Side-chain substitutions in a minibinder against the cell division protein BolA

The target is BolA from Pseudomonadota, modelled with this sequence: MQVKARIAEKLSAAFAPQSLNVEDESHRHEGHSGHRPGGESHFRVHIVSEAFRGKSRIERHRMVNQILSAELAGGVHALAIHASAPGEPTAS

The starting design is an 88-residue minibinder: NSPAAVRVIDEVAKLGEKLAERIHAPINLKLWDLLDKAEKNPISQTVVRKLQQLLAMMKEPNLDLPAIDRLIRELMRDVTREEAAANQ

Computed backbone of the complex, before any changes:
């Protein structure tokens, strides 16, 4: 069972996004002394959904964190979230 | 909330978003819970000052994660207590 695929499935079901990109960034830490057994520990989510219109940055993070609570309690060590409504500027 | 409170909450939120990959998930989740409560309920000047302290710590090039975690937990206790008092 892939964590990346589960994240994408849950976000798609919850927010019906116009655009969704889930990146596994575990490889960006190559050569570091820390161990990350099993990979799939660091993710970056870019999600565009009308569900976020009118929601503050904080509320958007709460909404996403709530949907992904099981993954964050499990193997996901770090999650970067970029959530916007259609037509908003995308920020890194 | 006062203009100072609104500003510091926003600044911490913006920086927390940019630092998400460096702040471990357990700490990061607590941060967003804290900010959610602080955004939704009036916070005291004491909480504002502690949020300013948190912001300063988050701006340092080397993050002291144990200290950040400790301050977030302290802030959550304060905000929760103030929320409860306001809802009596």
């Amino acid at each position: 069972m892939q964590v990346k695929a589960r994240i994408a499935e849950k976000l798609s079901a919850a927010f019906a996004p116009q655009s969704l990109n889930v990146e596994d960034e575990s490889h960006r830490h190559e050569g570091h002394s820390g161990h990350r057994p099993g990979g799939e520990s660091h993710f970056r989510v870019h999600i565009v959904s009308e569900a976020f219109r009118g929601k503050s940055r904080i509320e958007r993070h709460r909404m996403v964190n709530q949907i992904l609570s099981a993954e964050l309690a499990g193997g996901v060590h770090a999650l970067a979230i970029h959530a916007s409504a259609p037509g908003e500027p995308t920020a890194s | 909330n006062s203009p100072a409170a609104v500003r510091v909450i926003d600044e911490v939120a913006k920086l927390g978003e940019k630092l998400a990959e460096r702040i471990h998930a357990p700490i990061n989740l607590k941060l967003w819970d804290l900010l959610d409560k602080a955004e939704k309920n009036p916070i005291s000047q004491t909480v504002v000052r502690k949020l300013q302290q948190l912001l300063a710590m988050m701006k340092e090039p080397n993050l002291d994660l144990p200290a950040i975690d400790r301050l977030i937990r302290e802030l959550m206790r304060d905000v929760t207590r103030e929320e409860a008092a306001a809802n009596q």

The site on BolA has a helical side, which includes R57, I58, H61, R62, N65 and L72, and a sheet side, made of H42 to R44 and A78 to H82. Loops contribute E25, H29, S56, V76 and H77. The binder meets this surface with its first two helices and the loop between them. All structures and binding outcomes here are computed predictions, with no affinity measurements behind them.

Each step alters the baseline, meaning the best design so far, and is compared with it. Only an improvement is carried forward, and substitutions are always in the binder.

The first step is E17M, which in this binder is predicted to reduce binding. E17, on helix 1, lies against target R57 and H61 and forms a salt bridge with R57. Methionine touches both residues but cannot pair with the charge. Binder D10 takes up a salt bridge with R57, while binder W32 loses contact with it. The new pairing apparently does not make up for the old one.

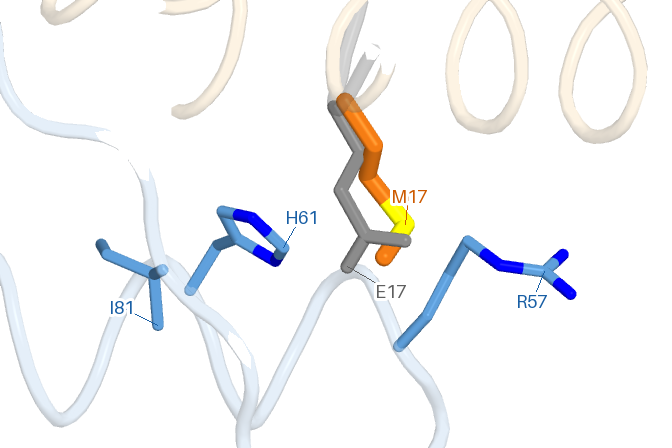
E17M is shown with target R57, H61 and I81, with the old side chain in gray, the new one in orange and target residues in blue. Only one of the repeated predictions is pictured each time, with dashes for its possible hydrogen bonds; the description keeps to bonds found in a majority of the models.

Compared with the baseline, E17L is computed to bind far more weakly. Leucine is uncharged like methionine, but shorter and branched, so it may fit less easily against target R57 and H61. The variant has no reliable placement on BolA, so its contacts cannot be examined.

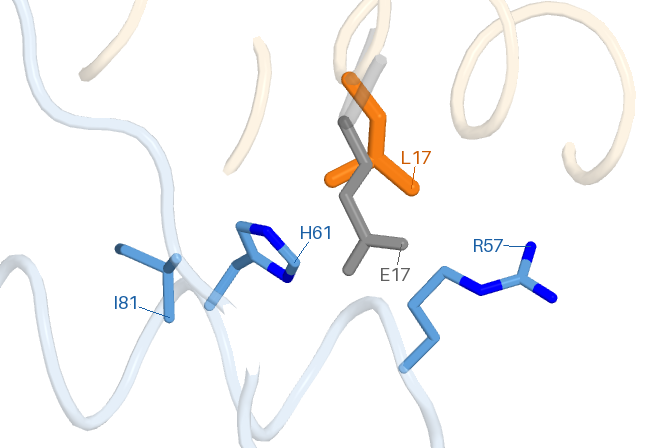
E17L is shown beside target R57, H61 and I81.

For E17M/L35F, the prediction is a large impairment. The methionine again removes the charge that pairs with target R57, and phenylalanine enlarges a helix 2 side chain that rests on target I58. No dependable bound arrangement emerges. Since E17M alone costs less, the ring probably adds to the damage, perhaps by crowding I58.

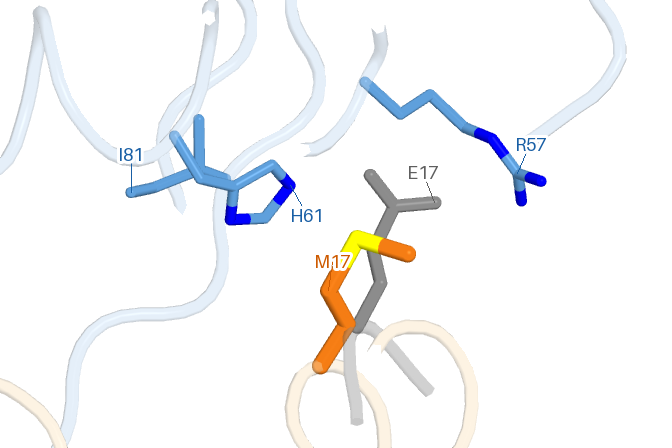
The E17M substitution of this pair appears with target R57, H61 and I81.

Bearing E17R/K40E, the binder is expected to bind much less strongly. Glutamate at 40 could in principle relieve the repulsion between binder K40 and target R62, but arginine at 17 sets a positive charge opposite target R57. The complex is too uncertain to interpret. Earlier steps make position 17 the likelier cause, although the two effects are not separated.

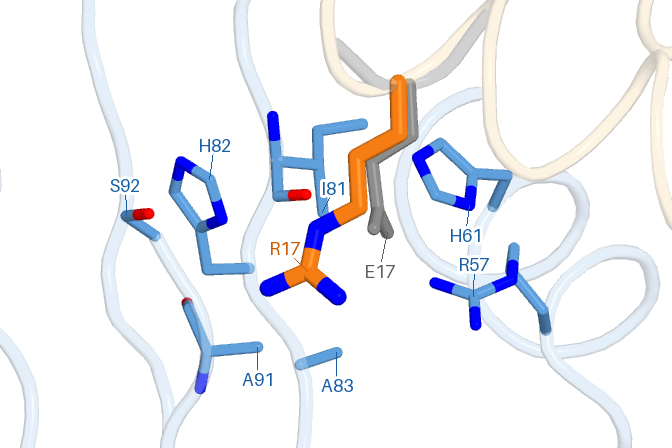
E17R, overlaid on the baseline's pose, is shown with target residues including R57, H61 and H82.

In this binder, A25P lowers predicted binding. A25, at the start of helix 2, makes a backbone-to-backbone hydrogen bond with target H77. Proline still touches H77, but the bond disappears, as would be expected of a residue with no amide hydrogen to donate. That loss is the likely cost, though binder W32 also loses contact with target R57, and binder D33 gains a salt bridge with target R62.

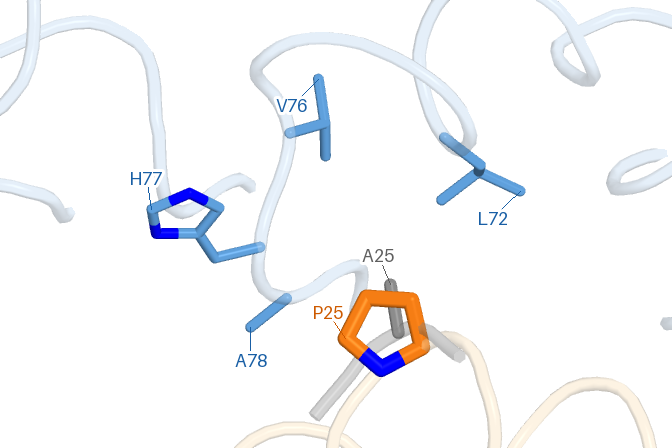
A25P is shown with target L72, V76, H77 and A78.

Against the baseline, still the starting design, L29V/E39K is stronger in the model. Both positions are on helix 2. Valine only grazes target N65 and L72, where leucine sat snugly. Lysine keeps the hydrogen bond that E39 made to target S56 but gives up contact with target I58, and binder D33 gains a salt bridge with target R62. The new bridge or the changed charge may help, but this step alone cannot assign the credit. Both substitutions enter the baseline.

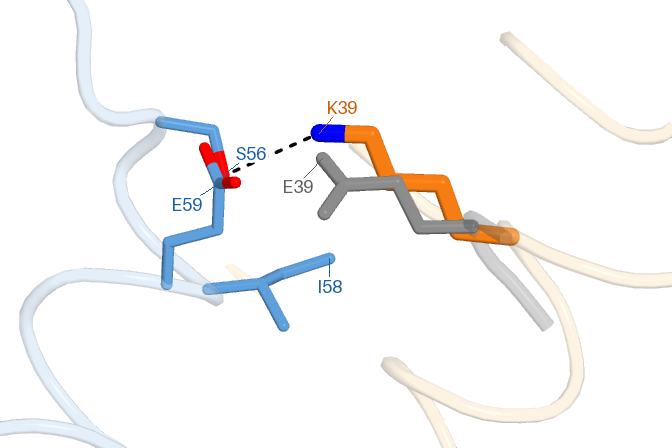
E39K is shown with target S56, I58 and E59.

E17W/P26Y on this target is a probable severe impairment, according to the model. Tryptophan replaces the partner of target R57 with a bulky neutral ring, while tyrosine replaces a helix 2 proline that has no lasting contact with BolA. The binder cannot be placed with confidence. Loss of the salt bridge fits the result, but an effect of P26Y on the binder's shape cannot be excluded.

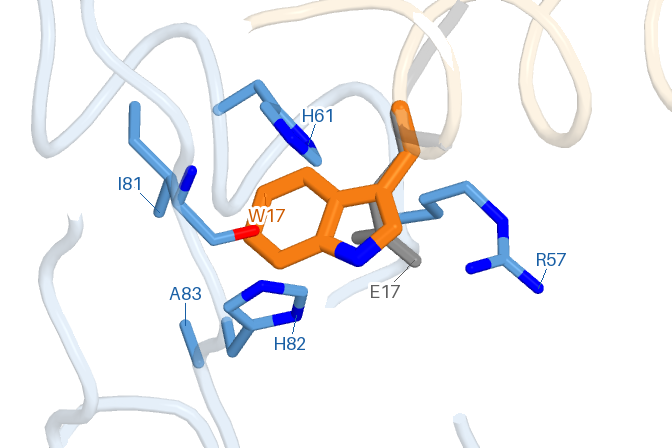
E17W, overlaid on the baseline's pose, appears with target R57, H61, I81, H82 and A83.

Bearing E21L, the binder is predicted to bind BolA more strongly. In the baseline, E21 on helix 1 forms salt bridges with target R28 and R44, but also lies near the negative charge of target E25. Leucine trades these interactions for packing against target E25, H29, A78, L79 and A80. Covering this partly nonpolar patch and removing the repulsion seem to be worth more than the salt bridges. E21L joins L29V and E39K in the baseline.

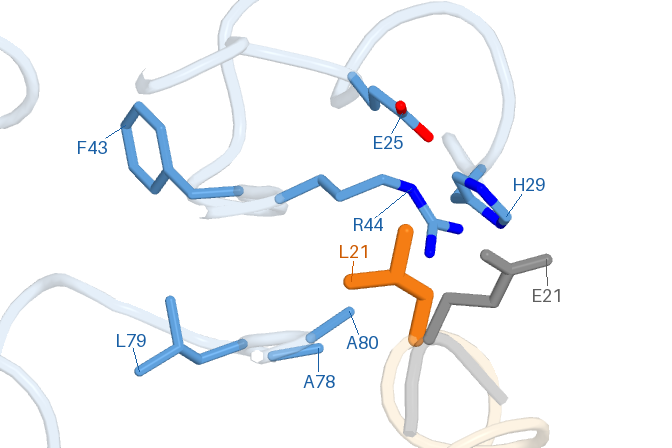
E21L is shown among target E25, H29, F43, R44, A78, L79 and A80.

In this binder, D36G does not appreciably alter predicted binding. D36, on helix 2, leans on target R62 and forms a salt bridge with it, whereas glycine hardly reaches R62 or target I58. Meanwhile binder K40 no longer lies close to R62, and binder V29 settles against target L72. These shifts may offset the lost bridge. The baseline keeps D36.

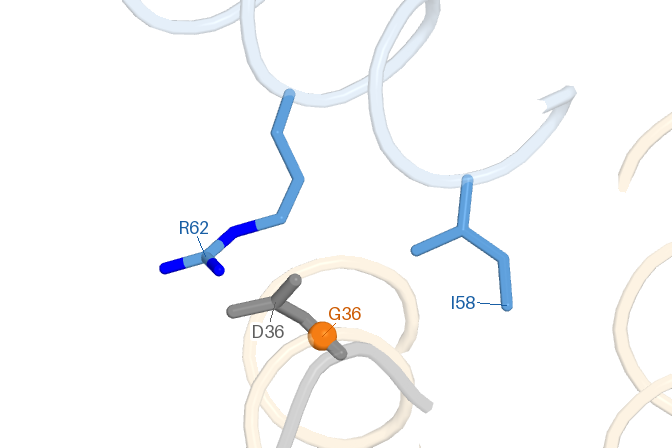
D36G is shown with target I58 and R62.

Set against the baseline, Q52E is computed to be about equivalent. Position 52 is on helix 3, where neither glutamine nor glutamate makes a persistent contact with BolA, so the added charge presumably has little to act on. It is not carried forward.

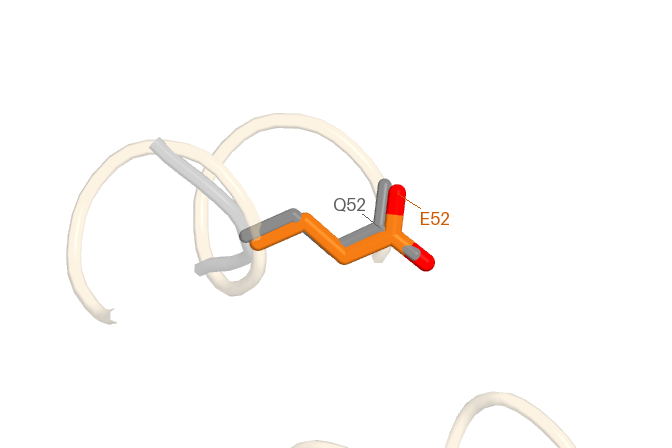
Q52E is shown with no target residue near enough to draw.

For W32D/K39S, the model indicates a large impairment. W32, on helix 2, spans target R57, I58 and H61. Aspartate retains only H61 from that set, while adding a hydrogen bond to target N65. Serine at 39 loses the hydrogen bond to target S56. Replacing a broad aromatic surface with a small charged group is a plausible main cause, though W32D is not tested alone.

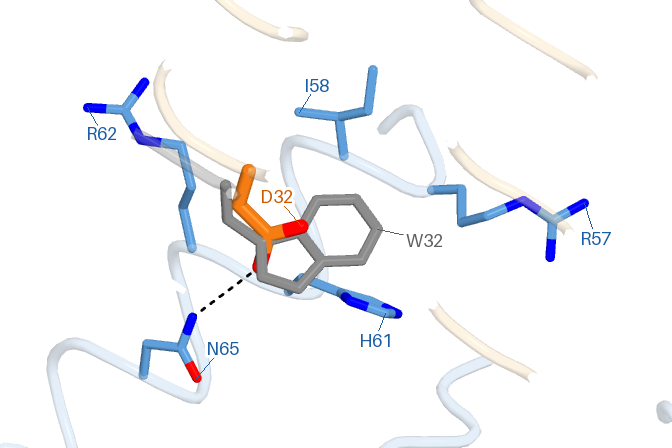
W32D is shown with target R57, I58, H61, R62 and N65.

Bearing K14M/L21M, the binder is expected to bind with essentially unchanged strength. On helix 1, M14 lies against target R57, which lysine only brushed. M21 keeps most of leucine's contacts, losing target L79 and reaching target H42, F43 and R44. Position 21 thus seems to accept another nonpolar side chain, but touching more residues brings no evident gain. The baseline stays as it is.

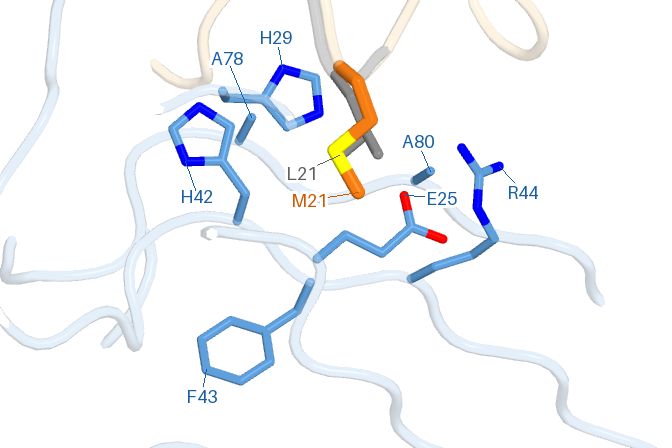
L21M is shown among target E25, H29, H42, F43, R44, A78 and A80.

In this binder, E17Y sharply reduces predicted binding. Tyrosine preserves the packing against target R57 and H61, and also touches and hydrogen bonds to target H82. What it lacks is the salt bridge with R57. Every replacement tried at 17 removes the negative charge, which suggests that the charge matters more than added surface, and the bulk of the ring may be a further burden.

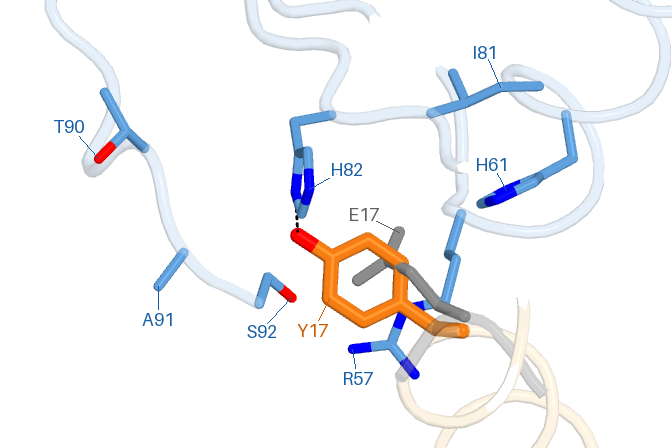
E17Y is shown with target residues including R57, H61, I81 and H82.

Relative to the baseline, I23Q/L35Q is modelled as far weaker. I23, in the binder's loop, only skims target A78, while L35 rests on target I58. With glutamine at both positions, no trustworthy complex is obtained. Polar amides may spoil the nonpolar contact with I58 or disturb the binder's own packing, and the share of each substitution is unknown.

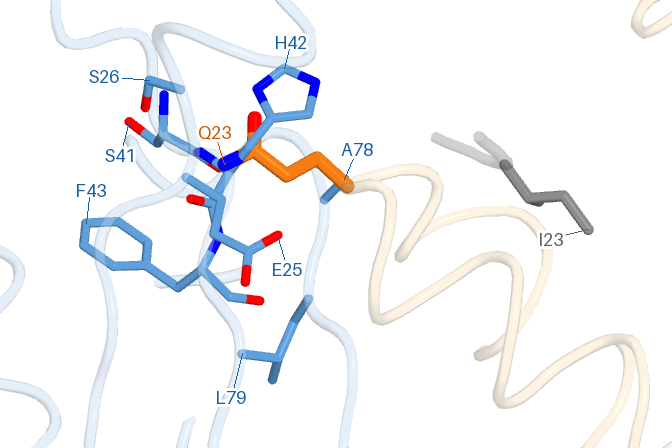
I23Q, overlaid on the baseline's pose, appears with target residues including E25, F43, A78 and L79.

K39T is predicted to be a wash. Threonine loses the hydrogen bond to target S56 and makes only glancing contact with target I58. That bond therefore appears dispensable, as does a positive charge at 39, which points further to W32D as the costly half of W32D/K39S. The baseline retains K39.

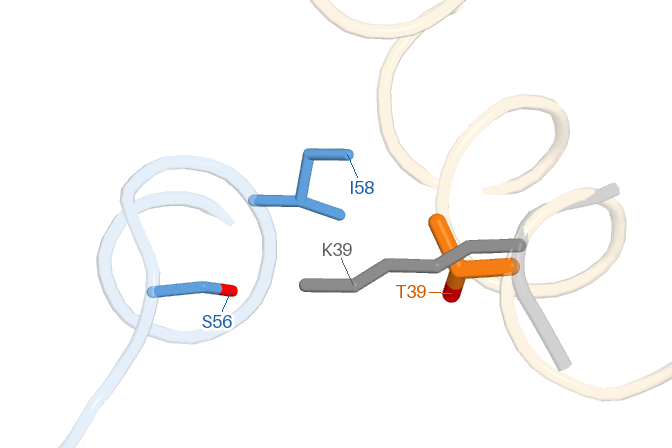
K39T is shown with target S56 and I58.

Bearing V29L, the binder has about the same computed binding strength. Restoring leucine restores the packing against target N65 and L72, and binder K39 now touches target I58. Since the choice at 29 matters little in this background, the earlier gain from L29V/E39K probably comes from position 39. Taken with K39T, this suggests that removing the glutamate counts for more than adding the lysine. V29 remains in the baseline.

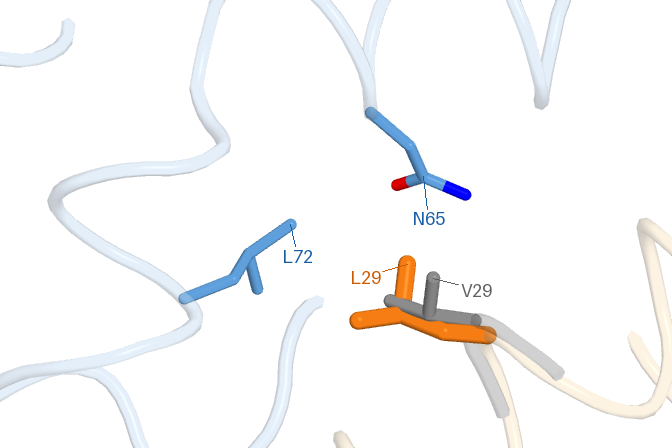
V29L is shown with target N65 and L72.

In this binder, H24P boosts predicted binding. Position 24 lies in the loop just before helix 2. Both the baseline's histidine and the new proline touch target H77 only lightly, so the contacts do not explain the gain. Proline restricts the backbone and might steady the loop beside the hydrogen bond made by binder A25. H24P is carried forward.

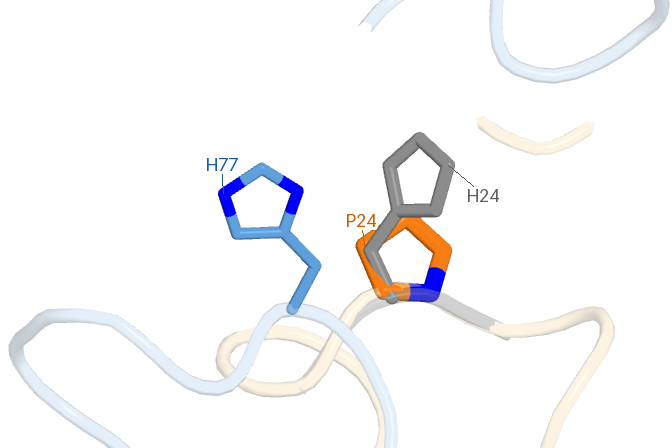
H24P is shown with target H77.

The best design overall carries E21L/H24P/L29V/E39K. It has a confidently modelled interface and is predicted to bind far better than the starting design.

Its sequence is: NSPAAVRVIDEVAKLGEKLALRIPAPINVKLWDLLDKAKKNPISQTVVRKLQQLLAMMKEPNLDLPAIDRLIRELMRDVTREEAAANQ

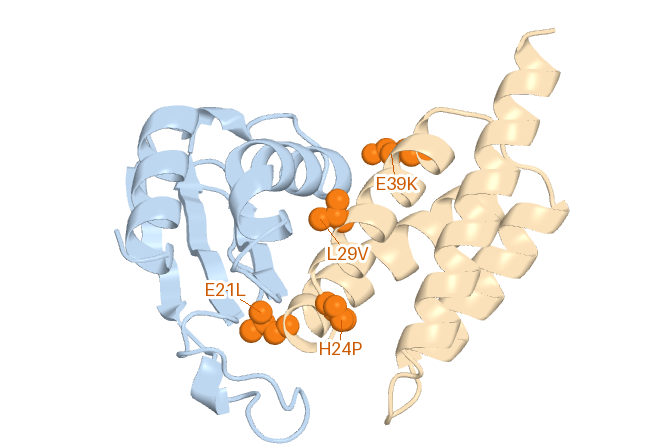
The final complex is shown with BolA in pale blue, the binder in pale orange and the side chains that differ from the start as orange spheres.

On the helical side of BolA, the predictions favor a glutamate at binder position 17 to pair with target R57. They also appear to favor tryptophan at 32, across target R57, I58 and H61, and leucine at 35 against I58, although that evidence comes from paired substitutions. On the sheet side, they favor a nonpolar residue at binder position 21, leucine or probably methionine, over target A78 to A80. Near target H77, they favor proline at binder position 24, followed at 25 by a residue such as alanine that can make the backbone hydrogen bond.

Binder positions 14, 29, 36 and 52 tolerate the changes tried, and 39 accepts lysine or threonine. The predictions argue against giving up the negative charge at 17, placing proline at 25, and keeping glutamate at 21 or, probably, at 39. Less directly, they argue against a small charged residue at 32 and an aromatic or polar one at 35.